The nanobody covered a mostly helical surface of a PhoU domain-containing protein from a Thermoprotei archaeon, where nonpolar and aromatic side chains lay among charged ones. All structures and binding outcomes here were computed, not measured.

Target: MVLLSVLGIDFRRWARGLASLLYEFSKACEGVSGNSGVEGVEELIQVLRVDCLRCAEVLRVFLHVDYTDDYRLYVDSIGEGLVRSAVGALDKLSRLRVGGEEFRDALLDLKSFTKQVEVVVELFSKILDPPASPALRSIAALFRFHQELIDELLKGGSPLKSELKV

Starting nanobody: QVQLVESGGGLVQPGGSLRLSCAASGFTFSDYTMNWYRQVPGQGLEWVTSIGALGTKKYADSVKGRFTVSRDNPKSTVSLQMNSLKPEDTGVYYCMAQDIFDYDDYHWGQGTQVTVSS

Predicted structure:
Amino acid sequence: MVLLSVLGIDFRRWARGLASLLYEFSKACEGVSGNSGVEGVEELIQVLRVDCLRCAEVLRVFLHVDYTDDYRLYVDSIGEGLVRSAVGALDKLSRLRVGGEEFRDALLDLKSFTKQVEVVVELFSKILDPPASPALRSIAALFRFHQELIDELLKGGSPLKSELKV
Amino acid sequence: QVQLVESGGGLVQPGGSLRLSCAASGFTFSDYTMNWYRQVPGQGLEWVTSIGALGTKKYADSVKGRFTVSRDNPKSTVSLQMNSLKPEDTGVYYCMAQDIFDYDDYHWGQGTQVTVSS
Repeated sequence: MVLLSVLGIDFRRWARGLASLLYEFSKACEGVSGNSGVEGVEELIQVLRVDCLRCAEVLRVFLHVDYTDDYRLYVDSIGEGLVRSAVGALDKLSRLRVGGEEFRDALLDLKSFTKQVEVVVELFSKILDPPASPALRSIAALFRFHQELIDELLKGGSPLKSELKV
Repeated sequence: QVQLVESGGGLVQPGGSLRLSCAASGFTFSDYTMNWYRQVPGQGLEWVTSIGALGTKKYADSVKGRFTVSRDNPKSTVSLQMNSLKPEDTGVYYCMAQDIFDYDDYHWGQGTQVTVSS
């Protein structure tokens, strides 16, 4: 994309870093699932696992990148802040217990992670041509949805108890 | 002060099992990739396994299927379960931590001896 070259952004390297981080995050969600026992968090972890995997595959397929587990690539391409948010959120999720003090902090870190992904993806969705542009808009919308779920949990509301309306 | 302290080494017969542990302190454990290396008598230092900050596990071909690495971030420990041990697994096993945000920032433990012998 000519605009990305003018901005000095290595889009393919960025996309590989983000896709790889999201893929590894989705795998890590399997490792923390079932540990907390906190109602609503398990549903959130499962939704995030599936959606992070979907987002990673969309990036891989439409932007023709391959996954890597090289953390140097993650930090150098998508930034230290986003990687820290992912690592920190997973660490706090791994420590959750019913009624524990870190429940709220874990959700706030997770919200920060999803917001940072949304912001970066939204920017690129506005400057890229199809098929990447609409795929990235879809991904940004998913991460906005994740933030709404997190907000409901932070309010103490019933997590993911929506029923089918007929 | 950064510290990595290995434990769990010892003498075991071929086919036996050992579980090594590495207790870490003085750094943010969750930011680090944790590694096991070994120094085999008469050979140089050999990479054995790694477990990434997000939990991705990697193994040297010589130990795949026999060794399992795991980490416990709340306890700041990494463990190495070694099954079906062979005499060639004999050596000093070192824990090594590498910061995923600064690859020049790494720390070594003092090592624990593993001896596989009749």

Numbering runs sequentially along each chain, without an antibody scheme. Swaps were always in the binder, and each round was built on and compared with the template, the best design up to that point.

## Round 1: positions 55 and 100

The swaps were Gly55→Gln in CDR2 and Ile100→Tyr in CDR3. Gly55 had grazed the target's Tyr71, and Ile100 had packed against it. I'd call the pair a heavy loser for predicted binding, and the template stayed. No reliable pose emerged. Larger side chains may have crowded Tyr71, but neither swap was isolated.

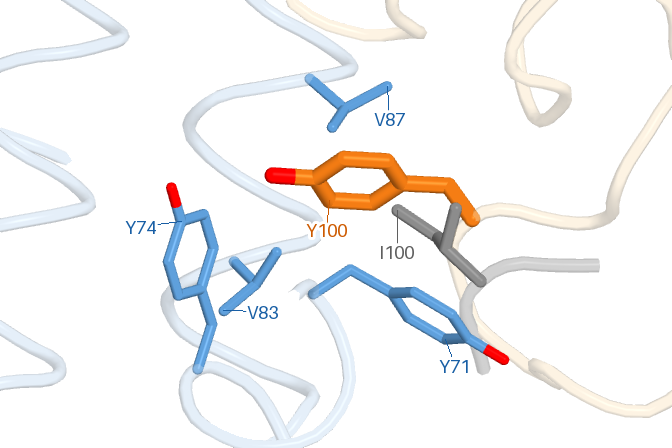
Ile100→Tyr beside target Tyr71, Tyr74, Val83 and Val87, with the old side chain gray, the new one orange and target residues blue. The close-ups each come from a single predicted structure, whose polar contacts are dashed; the discussion ignores those that don't recur across predictions.

## Round 2: positions 53 and 105

Ala53→Pro in CDR2 came with Asp105→Asn in CDR3. Ala53 had rested on target Tyr71 and hydrogen-bonded to it through the backbone, while Asp105 had no stable contact. With both swaps, binding was expected to increase greatly, and this became the template.

Pro53 lost the hydrogen bond but packed against both Tyr71 and Val87 of the target. Its ring plausibly added nonpolar contact and stiffened the loop. Asn105 stayed out of contact, though an effect of removing the charge could not be excluded.

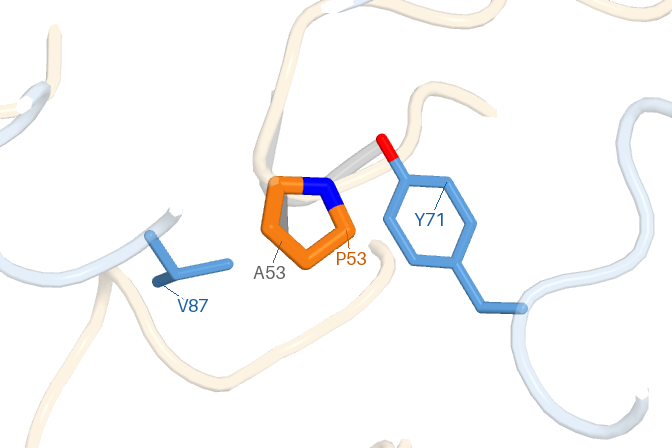
Ala53→Pro with target Tyr71 and Val87.

## Round 3: position 31

Asp31→Phe replaced a CDR1 residue that had formed a salt bridge with target Arg84. The binder carrying it outperformed the template in predicted binding and took its place.

Phe31 lay against target Arg84 and Val87, and the binder's Ser30 gained a hydrogen bond to target Asp91. An exposed salt bridge often gains little over contact with water, so covering the valine and the arginine's long side chain was probably worth more.

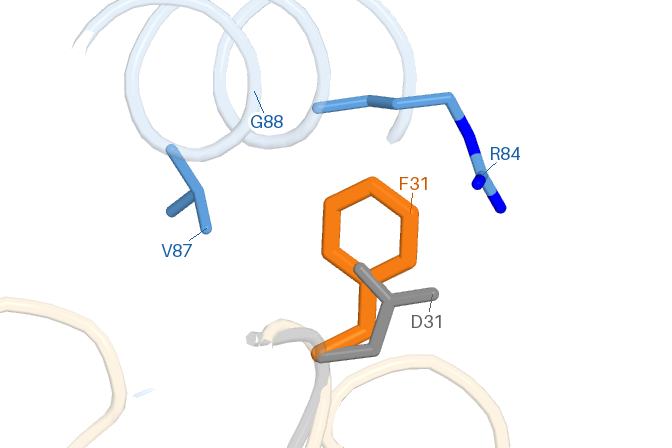
Asp31→Phe with target Arg84, Val87 and Gly88.

## Round 4: positions 54 and 101

The swaps were Leu54→Met and Phe101→His. Leu54, in CDR2, had contacted target Glu24, Ala28, Tyr71, Val87 and Leu90, with a backbone hydrogen bond to Tyr71. Phe101, in CDR3, had covered target Val75, Glu80, Val83 and Arg84. Together the swaps strongly disfavored binding in the model and were dropped.

Met54 kept most of leucine's contacts, trading target Ala28 for Leu21 and Phe25. His101 lost both valines. A smaller, more polar ring likely suited that patch poorly, although methionine may have shared the cost.

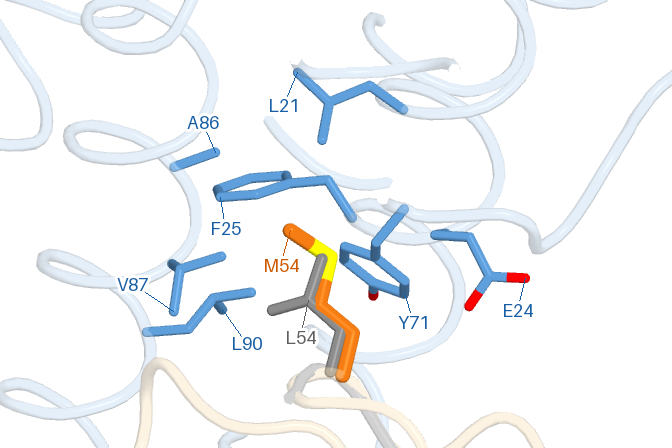
Leu54→Met among target Leu21, Glu24, Phe25, Tyr71, Ala86, Val87 and Leu90.

## Round 5: positions 54, 56, 58 and 100

This round combined Leu54→Lys, Thr56→Gly, Lys58→Arg and Ile100→Phe. Leu54 and Ile100 had both packed on target Tyr71. In CDR2, Thr56 had hydrogen-bonded to target Glu24 and touched Asp69, the salt-bridge partner of the binder's Lys58. With these introduced, predicted affinity fell sharply, and the template was kept.

The variant had no dependable pose. A charge in leucine's largely nonpolar site was one possible cause among several.

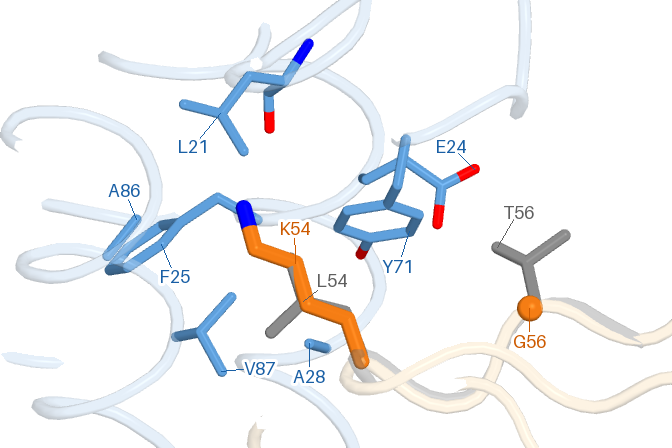
Leu54→Lys and Thr56→Gly, laid onto the earlier design's pose, near target Leu21, Glu24, Phe25, Ala28, Tyr71 and Val87.

## Round 6: positions 30, 52, 56 and 57

The swaps were Ser30→Ala in CDR1 and Gly52→Pro, Thr56→Ser and Lys57→Thr in CDR2. Ser30 had hydrogen-bonded to target Asp91, and Thr56 to Glu24. Gly52 had only brushed target Tyr71, and Lys57 had no lasting contact. I'd call the set a winner for predicted binding, and it became the template.

Pro52 packed on Tyr71, while Ser56 hydrogen-bonded to target Glu24 and Lys27 but left Asp69. Ala30 still touched Asp91 without the hydrogen bond, and Thr57 touched nothing steadily. A stiffer loop and a better-placed hydroxyl may both have helped, but credit could not be divided.

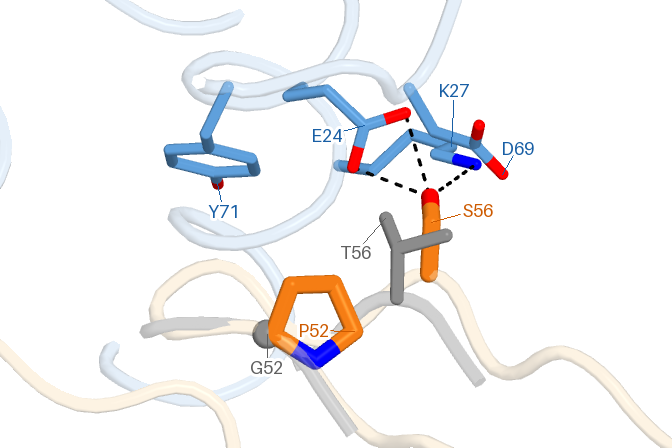
Thr56→Ser and Gly52→Pro with target Glu24, Lys27, Asp69 and Tyr71.

## Round 7: position 54

Leu54→Thr stood alone. In this template, leucine had nestled among target Glu24, Ala28, Tyr71 and Val87. Binding was expected to decrease greatly, and leucine was retained.

Thr54 kept the backbone hydrogen bond to Tyr71 and added another bond to it, but the packing vanished, as did the bond from the binder's Ser56 to Glu24. A short polar side chain apparently could not make up for the lost nonpolar contact.

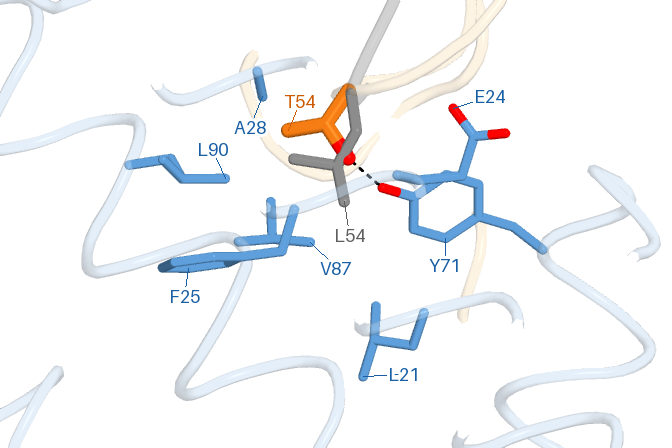
Leu54→Thr among target Leu21, Glu24, Phe25, Ala28, Tyr71, Val87 and Leu90.

## Round 8: positions 30, 31, 52 and 54

The swaps were Ala30→Tyr, Phe31→Glu, Pro52→Val and Leu54→Trp. On the target, Ala30 had touched Asp91, Phe31 had covered Arg84, Val87 and Gly88, and Pro52 and Leu54 had met Tyr71. This binder fell far short of the template in modelled binding and was set aside.

Tyr30 added target Val87, Val52 stayed on Tyr71, and Glu31 traded packing for a salt bridge to Arg84. Trp54 reached target Tyr74 and hydrogen-bonded to Glu24, but lost Ala28 and the backbone bond to Tyr71. The binder's Pro53 left Tyr71 too. Tryptophan's bulk may have displaced CDR2, while glutamate probably undid the gain of round 3.

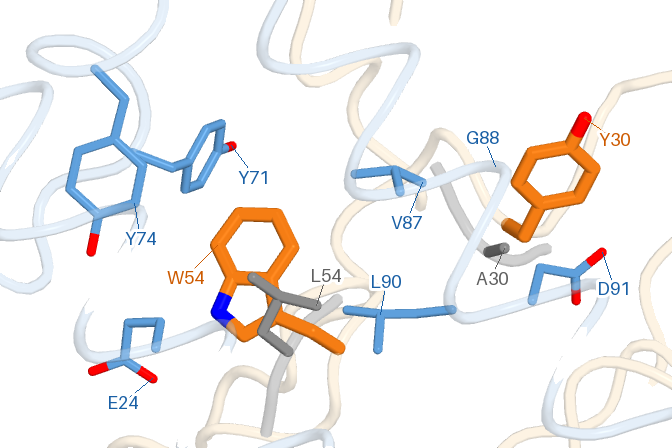
Leu54→Trp and Ala30→Tyr with target Glu24, Tyr71, Tyr74, Val87, Gly88, Leu90 and Asp91.

## Round 9: positions 28, 103, 105 and 106

Thr28→Ser in CDR1 joined Tyr103→Pro, Asn105→Leu and Tyr106→Val in CDR3. Only Tyr103 had made steady contact, with target Arg72. The swaps had a roughly neutral influence on predicted binding, and the template stayed.

Pro103 still rested on Arg72 and the others remained uninvolved, suggesting that this edge of the interface was tolerant.

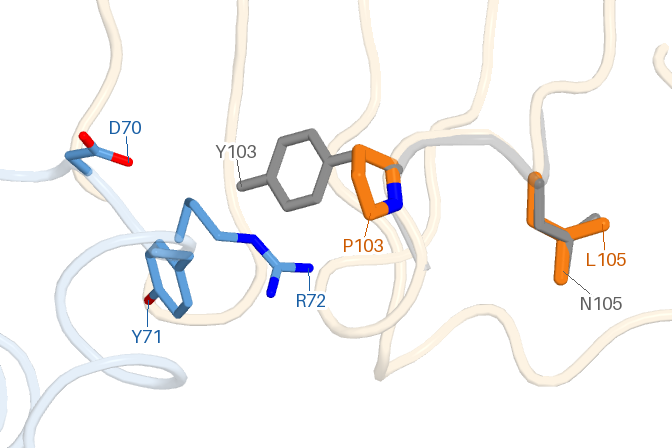
Tyr103→Pro and Asn105→Leu near target Asp70, Tyr71 and Arg72.

## Round 10: positions 30, 31, 56 and 101

The swaps were Ala30→Pro, Phe31→Tyr, Ser56→Ile and Phe101→Arg. Ala30 had touched target Asp91, Ser56 had bonded to Glu24 and Lys27, and both phenylalanines had packed on Arg84 and nearby valines. With these introduced, computed affinity dropped steeply, and none was kept.

No convincing pose was found. Losing the serine hydroxyl, or placing a positive charge beside target Arg84, might have contributed.

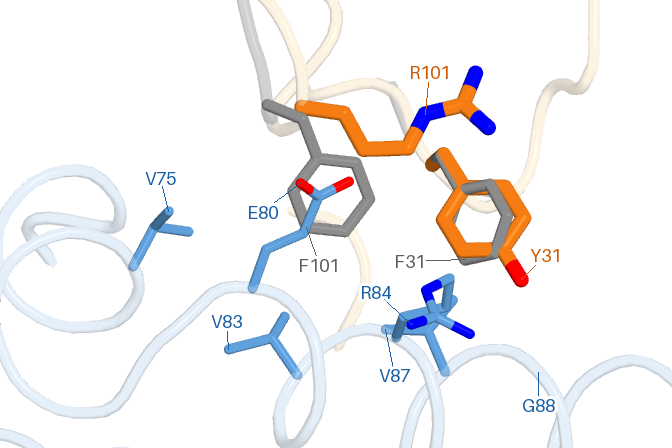
Phe31→Tyr and Phe101→Arg with target Val75, Glu80, Val83, Arg84, Val87 and Gly88.

## Round 11: positions 31, 53, 57 and 106

This round combined Phe31→Tyr, Pro53→Ala, Thr57→Lys and Tyr106→Gln. Phe31 had covered target Arg84, Val87 and Gly88, and Pro53 had met Tyr71 and Val87. The other two had no regular partner. I'd call the combination a loser for predicted binding, so the template held.

Tyr31 preserved phenylalanine's contacts, and Lys57 and Gln106 stayed clear. Ala53 lost touch with the target, the binder's Pro52 left Tyr71, and Leu54 lost its backbone bond there. That pointed to the missing proline, without isolating it.

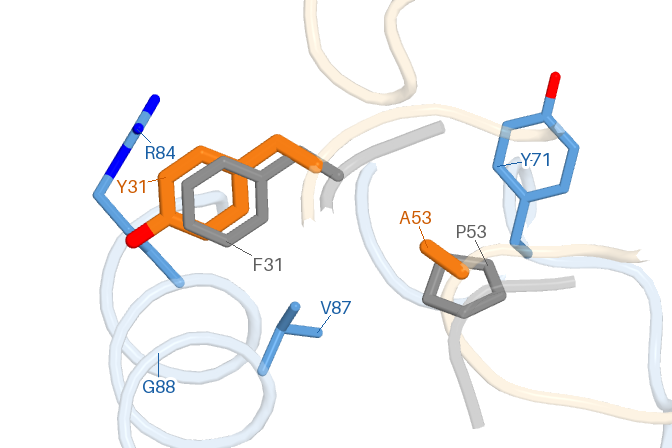
Phe31→Tyr and Pro53→Ala with target Tyr71, Arg84, Val87 and Gly88.

## Round 12: positions 31, 54, 100 and 103

The swaps were Phe31→Val, Leu54→Val, Ile100→Gln and Tyr103→Trp. Phe31 and Leu54 had shared target Val87, Ile100 had leaned on Tyr71, and Tyr103 on Arg72. Binding was expected to decrease markedly, and the variant was discarded.

Its placement was too uncertain to assign contacts. The valines may have been too short to reach the surfaces their predecessors covered.

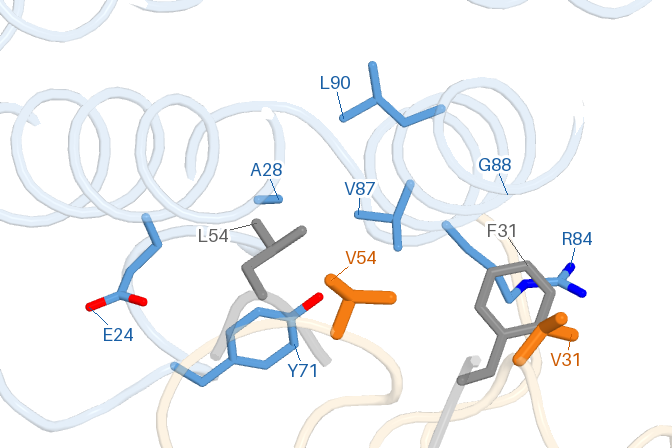
Leu54→Val and Phe31→Val with target Glu24, Ala28, Tyr71, Arg84, Val87, Gly88 and Leu90.

## Round 13: positions 31, 53, 54 and 103

Phe31→Ile, Pro53→His, Leu54→Ile and Tyr103→Leu came together. The first three old residues had converged on target Val87, while Tyr103 had touched Arg72. This binder badly underperformed the template in predicted binding and was not carried forward.

With no settled pose, contacts offered no explanation. Isoleucine branches closer to the backbone than leucine, so shape may have mattered at position 54, but the other swaps obscured this.

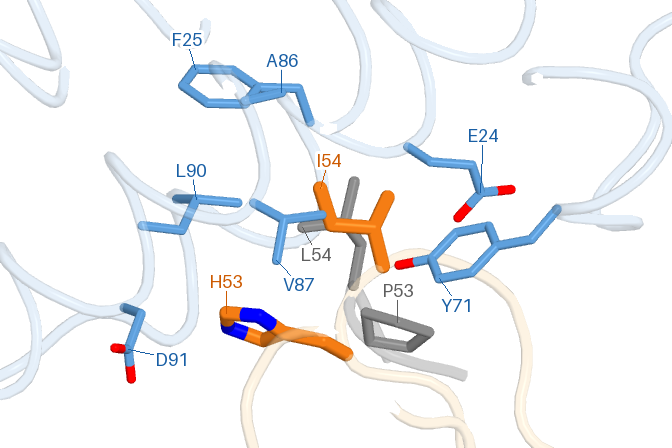
Leu54→Ile and Pro53→His with target Glu24, Phe25, Tyr71, Ala86, Val87, Leu90 and Asp91.

## Round 14: position 53

Pro53→Gly removed the ring that had rested on target Tyr71 and Val87. The swap strongly disfavored binding in the model, and proline stayed.

Gly53 made no steady contact. The binder's Leu54 gained target Leu21 but lost Ala28 and its hold on Tyr71, including the backbone bond. Proline therefore seemed to position its neighbor as well as supply packing.

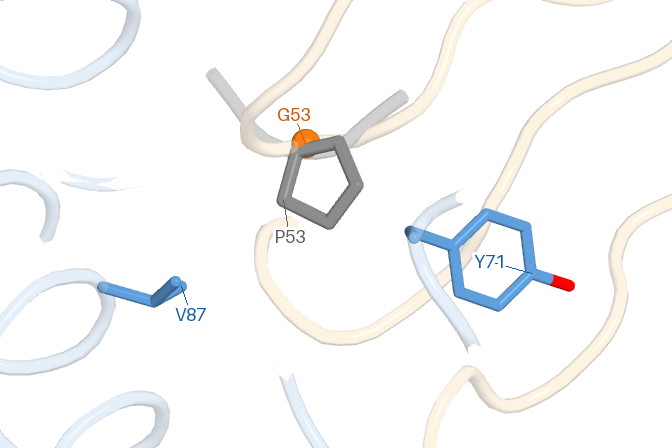
Pro53→Gly with target Tyr71 and Val87.

## Round 15: position 53

Pro53→Asn put a polar amide where proline had met target Tyr71 and Val87. With it introduced, predicted affinity fell a long way, and the template was unchanged.

Asn53 only skimmed Val87. The binder's Leu54 again lost Ala28 and its backbone bond, and Ser56 switched its hydrogen bond from target Glu24 to Asp69. Similar shifts with alanine and glycine suggested that the loop depended on proline's constraint.

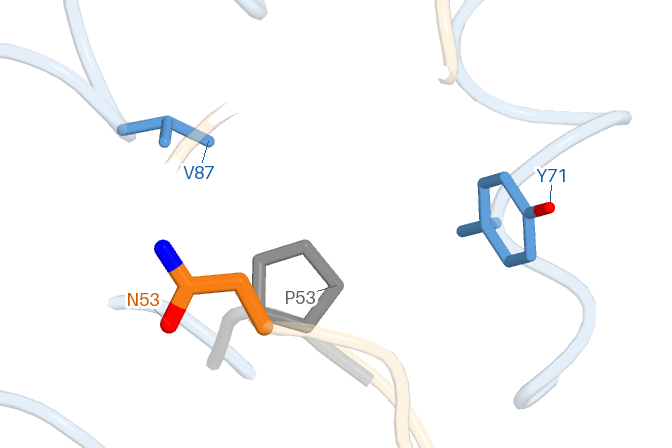
Pro53→Asn with target Tyr71 and Val87.

## The best design and what the target wants

The round 6 design was best overall, with a confidently modelled interface and far better predicted binding than the start. It carried Ser30→Ala, Asp31→Phe, Gly52→Pro, Ala53→Pro, Thr56→Ser, Lys57→Thr and Asp105→Asn.

Final nanobody: QVQLVESGGGLVQPGGSLRLSCAASGFTFAFYTMNWYRQVPGQGLEWVTSIPPLGSTKYADSVKGRFTVSRDNPKSTVSLQMNSLKPEDTGVYYCMAQDIFDYDNYHWGQGTQVTVSS

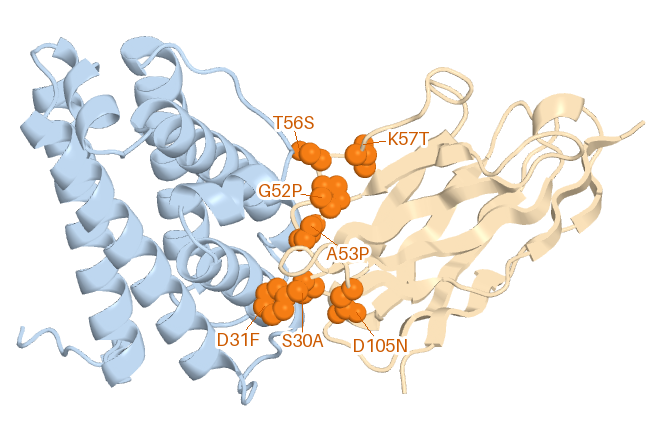
The whole final complex, with the target pale blue, the binder pale orange and side chains that differ from the start as orange spheres.

The predictions favored close nonpolar packing around target Tyr71 and Val87. The best-supported binder residues were proline at 53, leucine at 54 and phenylalanine rather than an acid at 31. Grouped swaps gave weaker support for Pro52 and Ile100 against Tyr71, and for Phe101 over target Val75 and Val83.

Around that core, the favored design placed a small hydroxyl at 56 for target Glu24 and Lys27, and Lys58 against Asp69. Its framework Asn73 and Pro74, never varied, met target Arg95. Binder positions 28, 103, 105 and 106 appeared more forgiving.

The predictions argued against loosening CDR2 at 53, changing the size or shape of Leu54, or trading nonpolar packing in the core for a hydrogen bond or salt bridge.